The target is a DUF4142 domain-containing protein from Kaistia, possibly a single domain of it.

Target sequence: MGSALIGFGLSLVRAQVERVPRPEEFINRAAVAGIYEVKAARIALSKAQNADLRAFAATMIKDHTAAGEELKAVAGDFPMPTALDSAHQELIDQLNAATPENFDNVYWQQQSDAHKEAISLFTLVSTEGSNGAVKGFAAKNLPMLQHHQEMLGALEKTVVP

Starting minibinder sequence: NEFKEYLKAFKKNPDPESADKLLQAFVPTAAEQEKDPELFVKAVIEFYDLLQELKKNPKSKPKAYPKGAKEIYKEFLKEIEQ

Structure prediction before any mutation:
């Protein structure tokens, strides 16, 4: 009884975590995430209280704008969204609503979560992706995302209460 | 060029939307002109702060000039001084 239940549960977990997105799905998710990163960083230039967090935001505008241009070239005839989905719009709304006292923590947390998700996605696609250009884009940009995550780690002590 | 057109729009109506478009045009060009990461970051922050000052006081003169990305700042100064 216990062995069968354990084996059954493990099989379900494997199925849920091993799905590589199709090229079109990756392009859509990466494009929307990039639009969010640039918009969020512009808000942070206005609202962030911590000087190092403002510097991080300037770096986000540069790097994600450049990545977005590269993605557009890689996408070719695949459709690319030019607007946020509802989930990312809600993140932007949270940034706009944040008080001066809370903004830095909200932005830092959103950036940490977004980069963890992006690193997971780009790792999966760079290793398991079916489209060579998309796979190459993910592999090329993974070091940039990892560097951003490292910067966020360094900022944690000064931003998180 | 796009930067000059956005700058003219910002001068006419210095609101958050026009400031965003101007910053969006500034950043890629500044990144091309300033390869030192620290000077680039400083240039972006200084340009953003200048835009906020101009939003509040549209007739004010710039008090300080950013050290990085000199060519795009020269273009900005030419237009703002007219």

Every structure and every change in binding described here is a computational prediction, not a measurement.

## Round 1: binder positions 32, 45 and 55

With p.Glu32Ala + p.Ile45Asp + p.Lys55Ala, the predicted interaction with the target suffers. The starting design remains the reference, meaning the best design so far and the one on which each new variant is built.

The replacements remove a charge from the binder's helix 2, remove another from helix 3, and turn a hydrophobic side chain in helix 3 into an acid. Neither design can be placed reliably on the target, so there are no trustworthy contacts to explain the decline.

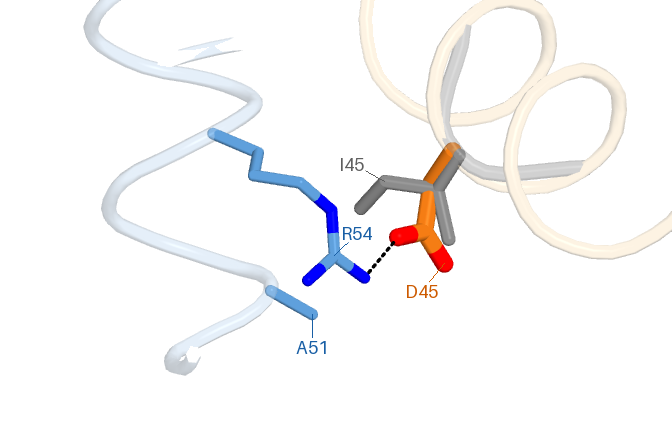
The binder's p.Ile45Asp beside target Ala51 and Arg54, with the old binder laid onto the new pose, the old side chain in gray, the new one in orange and target residues in blue. Dashes in these pictures mark polar contacts in a single prediction; only those that persist from model to model count as bonds in the text.

## Round 2: binder positions 20, 31 and 45

The next entry, p.Asp20Gln + p.Ala31Thr + p.Ile45Val, is a predicted regression from the reference.

Helix 2 loses a negative charge and gains a threonine, which generally suits a helix less well than alanine. In helix 3, position 45 becomes one carbon smaller. The binding pose is still uncertain, and the loss cannot be assigned to any one replacement.

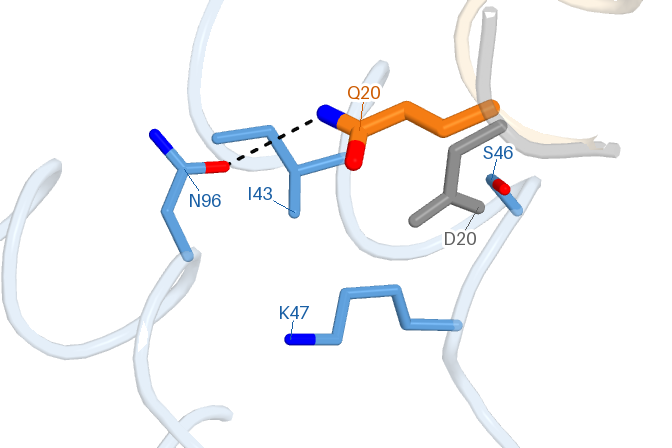
The binder's p.Asp20Gln with target Ile43, Ser46, Lys47 and Asn96, the old binder laid onto the new pose.

## Round 3: binder position 53

The replacement under evaluation is p.Glu53Ala, and the result is expected to bind more tightly than the reference. It becomes the new reference.

The binder now adopts a credible pose, yet its Ala53, in helix 3, makes no lasting contact with the target. The contacts at this position therefore do not explain the gain. Alanine favors helices, so an indirect effect on the binder's own structure is one possibility.

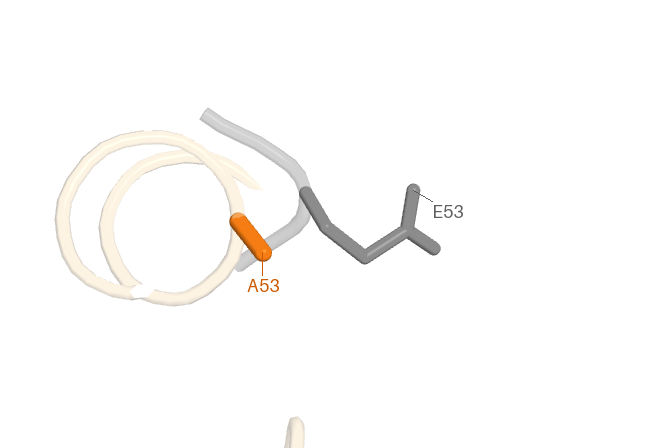
The binder's p.Glu53Ala, with no target residue close enough to be drawn.

## Round 4: binder positions 24, 40 and 49

The short version for p.Gln24Leu + p.Phe40Tyr + p.Asp49Phe: likely much worse binding.

All three positions touch the target in the reference. Binder Gln24, in helix 2, rests against target Val38. In helix 3, binder Phe40 lies against target Lys62, and binder Asp49 forms a salt bridge with target Arg54. The variant has no dependable pose. Phenylalanine cannot supply the negative charge for that bridge, which is a plausible cause, but the other two replacements could also contribute.

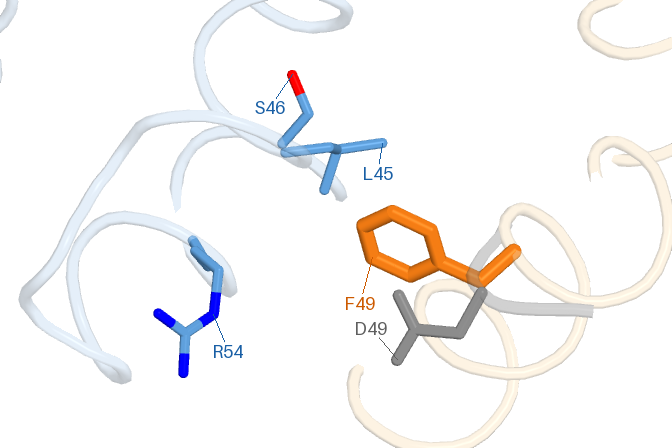
The binder's p.Asp49Phe with target Leu45, Ser46 and Arg54.

## Round 5: binder position 48

Should the binder carry p.Tyr48His, its affinity for the target is predicted to rise. This replacement is carried forward.

Binder Tyr48, in helix 3, sits against target Leu45 and Ser46. Histidine keeps that packing and adds a hydrogen bond to Ser46. Its smaller ring seems to put a polar nitrogen at a useful distance from the serine while still covering the leucine. Where a hydrophobic residue adjoins a polar one, a single side chain can serve both.

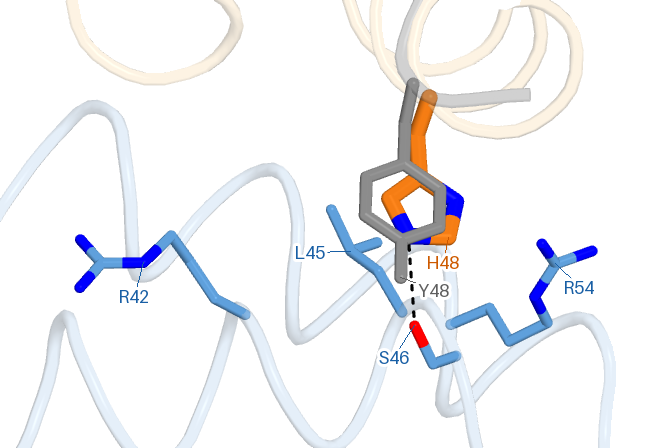
The binder's p.Tyr48His with target Arg42, Leu45, Ser46 and Arg54.

## Round 6: binder position 45

The modelled interaction between the target and the p.Ile45Trp variant suffers badly.

In the reference, binder Ile45 packs from helix 3 against target Arg54. Although arginine is charged at its tip, its carbon stem offers a surface for hydrophobic side chains. With tryptophan here, the binder no longer settles into a reliable pose, suggesting that the large, rigid rings do not fit the available space.

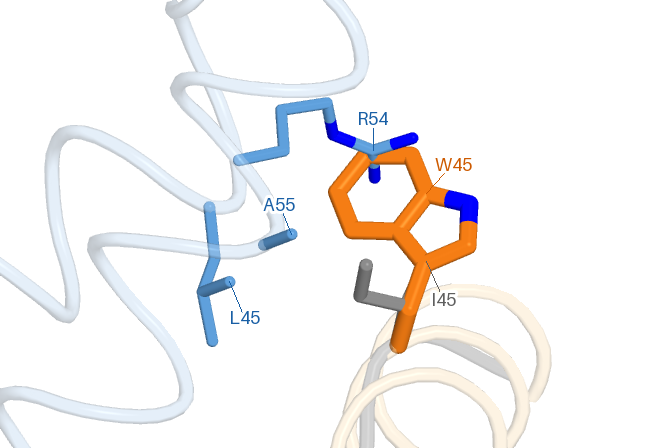
The binder's p.Ile45Trp laid onto the earlier design's pose, with target Leu45, Arg54 and Ala55.

## Round 7: binder position 45

For p.Ile45Val on its own, the prediction is a large regression from the reference.

Binder Val45 only grazes target Leu45 and Arg54, whereas isoleucine packs against the arginine. The effects spread: binder Val41 loses its contact with target Ala58, while binder Gln24 gains one with target Val38. Valine is probably too short to fill the site, and the binder appears to shift as a result.

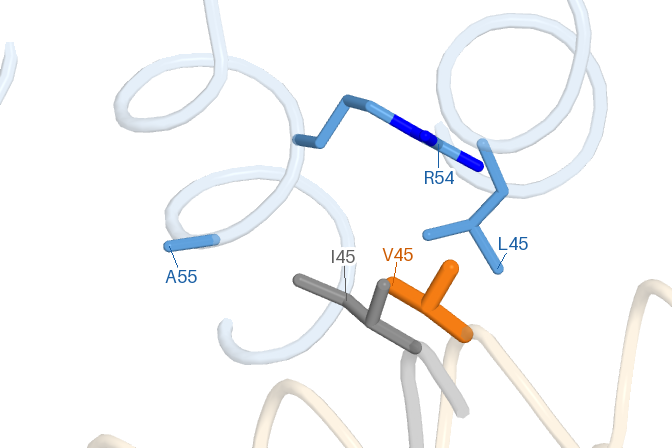
The binder's p.Ile45Val with target Leu45, Arg54 and Ala55.

## Round 8: binder position 45

When p.Ile45Leu is evaluated, the resulting binder is computed to hold the target more loosely than the reference does.

The binder's new leucine keeps the contact with target Arg54 and also reaches target Leu45, so no missing contact accounts for the decline. Leucine matches isoleucine in size but branches farther from the backbone. Together with the larger losses for valine and tryptophan, this suggests that the site is sensitive to both volume and shape.

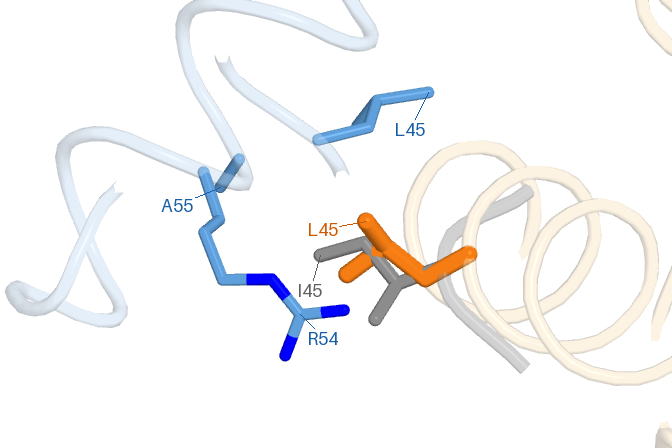
The binder's p.Ile45Leu with target Leu45, Arg54 and Ala55.

## Round 9: binder position 23

In brief, p.Leu23Ile likely means worse binding.

Binder Leu23, in helix 2, leans on target Arg42. Isoleucine meets target Ile61 instead. Pairing two hydrophobic residues may look attractive, but it apparently does not make up for leaving the arginine. The preference is the reverse of that at binder position 45, so the choice between these isomers has to be made site by site.

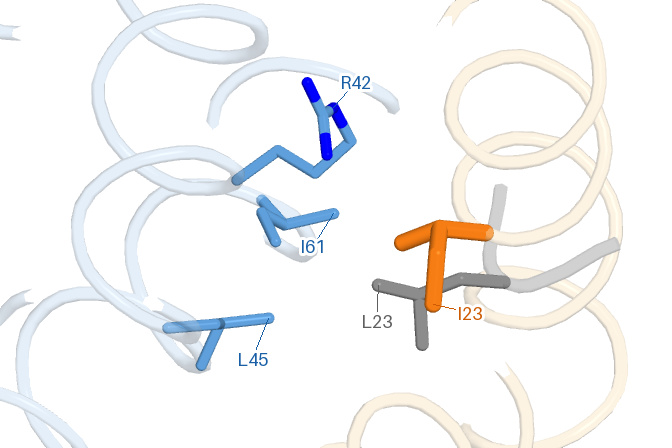
The binder's p.Leu23Ile with target Arg42, Leu45 and Ile61.

## Round 10: binder positions 24, 28 and 57

If the binder carries p.Gln24Ile + p.Pro28Lys + p.Asn57Asp, its predicted affinity rises. All three replacements enter the reference.

In helix 2, binder Gln24 only brushes target Arg42, while Ile24 packs against both Val38 and Arg42, a good setting for a nonpolar side chain. Binder Pro28 has just a glancing contact with target Thr65. The longer Lys28 lies against Thr65 and Glu69 and forms a salt bridge with the glutamate. Removing proline may also make the helix more regular. Binder position 57, in a loop, has no persistent target contact before or after. The helix 2 changes are the likelier contributors, though neither is tested alone.

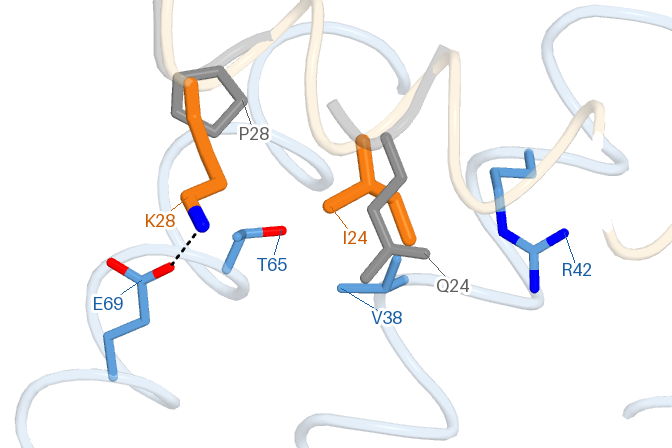
The binder's p.Gln24Ile + p.Pro28Lys with target Val38, Arg42, Thr65 and Glu69.

## Round 11: binder position 75

The predicted interaction between the target and the p.Glu75Leu variant is essentially unaffected, and the reference stays as it is.

This position lies in the binder's helix 4, where neither glutamate nor leucine engages the target consistently. Added hydrophobicity presumably offers little when there is no target surface for it to cover.

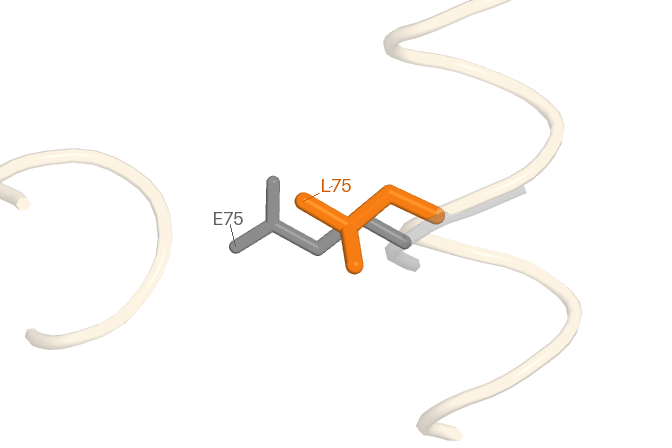
The binder's p.Glu75Leu, with no target residue near enough to be shown.

## Round 12: binder positions 16, 33 and 81

The entry p.Pro16Glu + p.Gln33Glu + p.Glu81Gly is a predicted improvement on the reference and takes its place.

Binder positions 16 and 33 are in helix 2, and position 81 is in a loop near the C-terminus. None holds a steady contact with the target in either design. Binder His48 even loses its packing against target Ser46, although their hydrogen bond remains. The contacts do not explain this gain, and no single replacement can be credited.

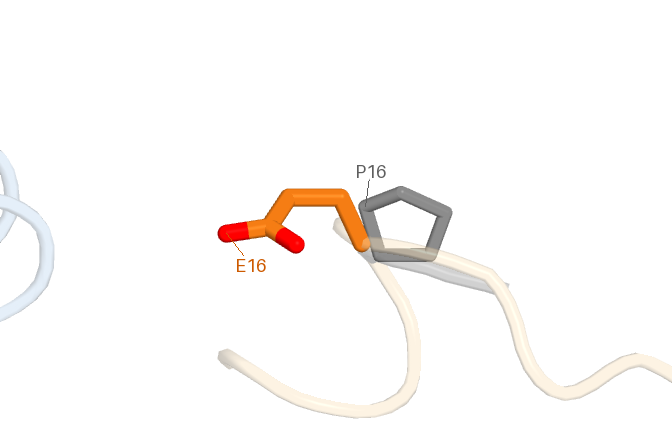
The binder's p.Pro16Glu, with no target residue close enough to be drawn.

## Round 13: binder positions 23, 45 and 48

Here p.Leu23Val + p.Ile45Tyr + p.His48Tyr is evaluated, and the variant is expected to be a far looser binder than the reference.

In the reference, binder Leu23 covers target Arg42, binder Ile45 covers target Arg54, and binder His48 touches target Leu45 while hydrogen bonding to Ser46. The variant cannot be positioned with confidence. A shorter side chain at 23, a bulky ring at 45 and the loss of histidine at 48 are all plausible liabilities given earlier rounds, but their effects cannot be separated.

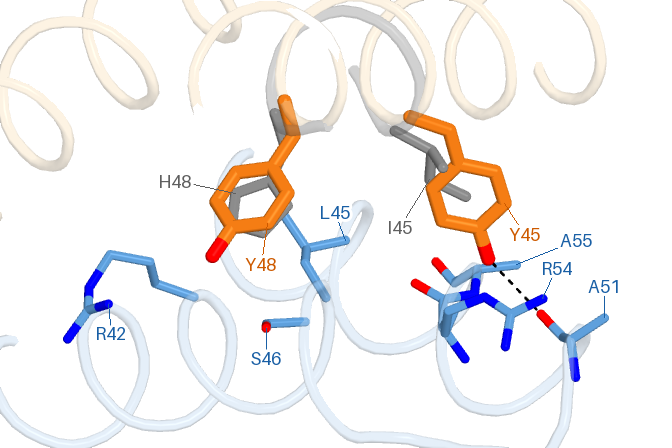
The binder's p.Ile45Tyr + p.His48Tyr with target Arg42, Leu45, Ser46, Ala51, Arg54 and Ala55.

## Round 14: binder positions 23, 27 and 45

The forecast for p.Leu23Ser + p.Val27Ile + p.Ile45Leu is much worse binding.

Again, no reliable pose emerges. Serine at binder position 23 is small and polar, a poor substitute for leucine against target Arg42. Binder Val27, in helix 2, nestles against target Ile61 and Lys62, where isoleucine's extra carbon might cause crowding. Leucine at binder position 45, facing target Arg54, is unfavorable alone in round 8, and the steeper drop here suggests that one or both helix 2 replacements add to the cost.

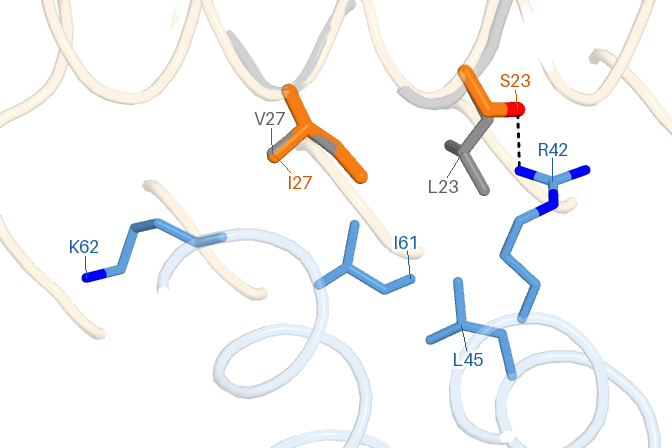
The binder's p.Leu23Ser + p.Val27Ile with target Arg42, Leu45, Ile61 and Lys62.

## Round 15: binder positions 18, 48 and 53

Should the binder carry p.Ser18Thr + p.His48Tyr + p.Ala53Glu, its affinity is expected to fall.

Binder Tyr48 packs against target Leu45 and Ser46 but lacks histidine's hydrogen bond. Binder positions 18, in helix 2, and 53, in helix 3, make no regular target contact with either side chain. The decline is consistent with undoing the gains of rounds 3 and 5, although the share of each replacement is unknown.

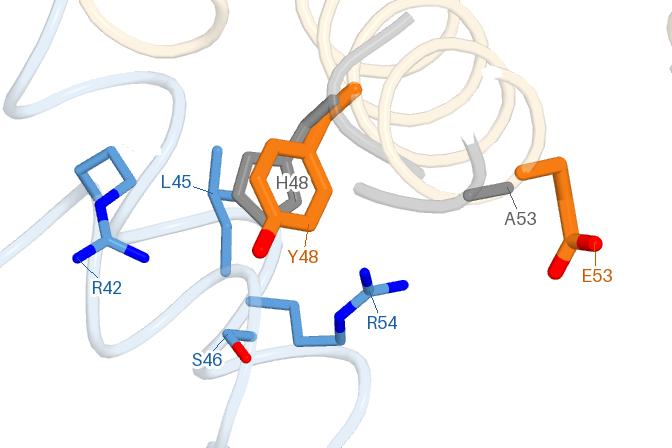
The binder's p.His48Tyr + p.Ala53Glu with target Arg42, Leu45, Ser46 and Arg54.

## The design and its interface

The best design overall comes from round 12 and carries p.Pro16Glu + p.Gln24Ile + p.Pro28Lys + p.Gln33Glu + p.Tyr48His + p.Glu53Ala + p.Asn57Asp + p.Glu81Gly. It is predicted to bind far better than the starting design, with a confidently modelled interface.

Final sequence: NEFKEYLKAFKKNPDEESADKLLIAFVKTAAEEEKDPELFVKAVIEFHDLLQALKKDPKSKPKAYPKGAKEIYKEFLKEIGQ

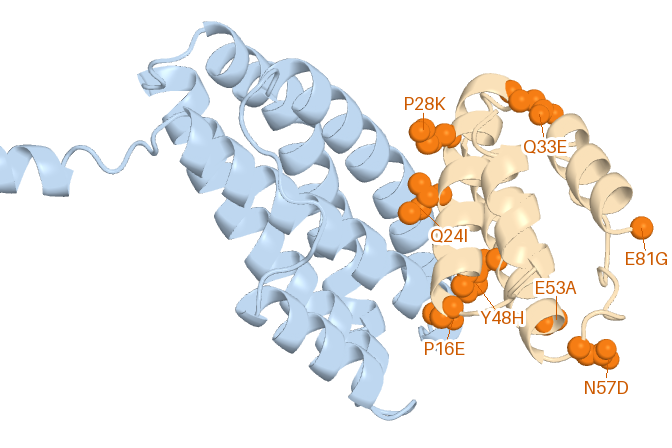
The whole final complex, with the target in pale blue, the binder in pale orange and the side chains that differ from the start as orange spheres.

The predictions favor a binder that lays two helices against a helical patch of the target, combining close nonpolar packing with complementary charges. On helix 2, Leu23 meets target Arg42, Ile24 meets target Val38, Val27 meets target Ile61 and Lys62, and Ala31 also touches Lys62. Binder Asp20 supplies an acid for target Arg42, and binder Lys28 reaches past target Thr65 to pair with Glu69.

On helix 3, Phe40 lies against target Lys62, Val41 against target Ala55 and Ala58, and Val44 against Ala58. Target Arg54 receives both packing from binder Ile45 and a salt bridge from binder Asp49. Binder His48 covers target Leu45 and hydrogen bonds to Ser46.

Single replacements give the clearest guidance: the predictions favor leucine at binder position 23, isoleucine at 45, histidine at 48 and, away from the interface, alanine at 53. They argue against shrinking, enlarging or rebranching the side chain at 45, and against isoleucine at 23 or tyrosine at 48. Keeping the acid at 49 and the helix 2 contacts at 24 and 28 also looks favorable, though that evidence comes only from combined replacements.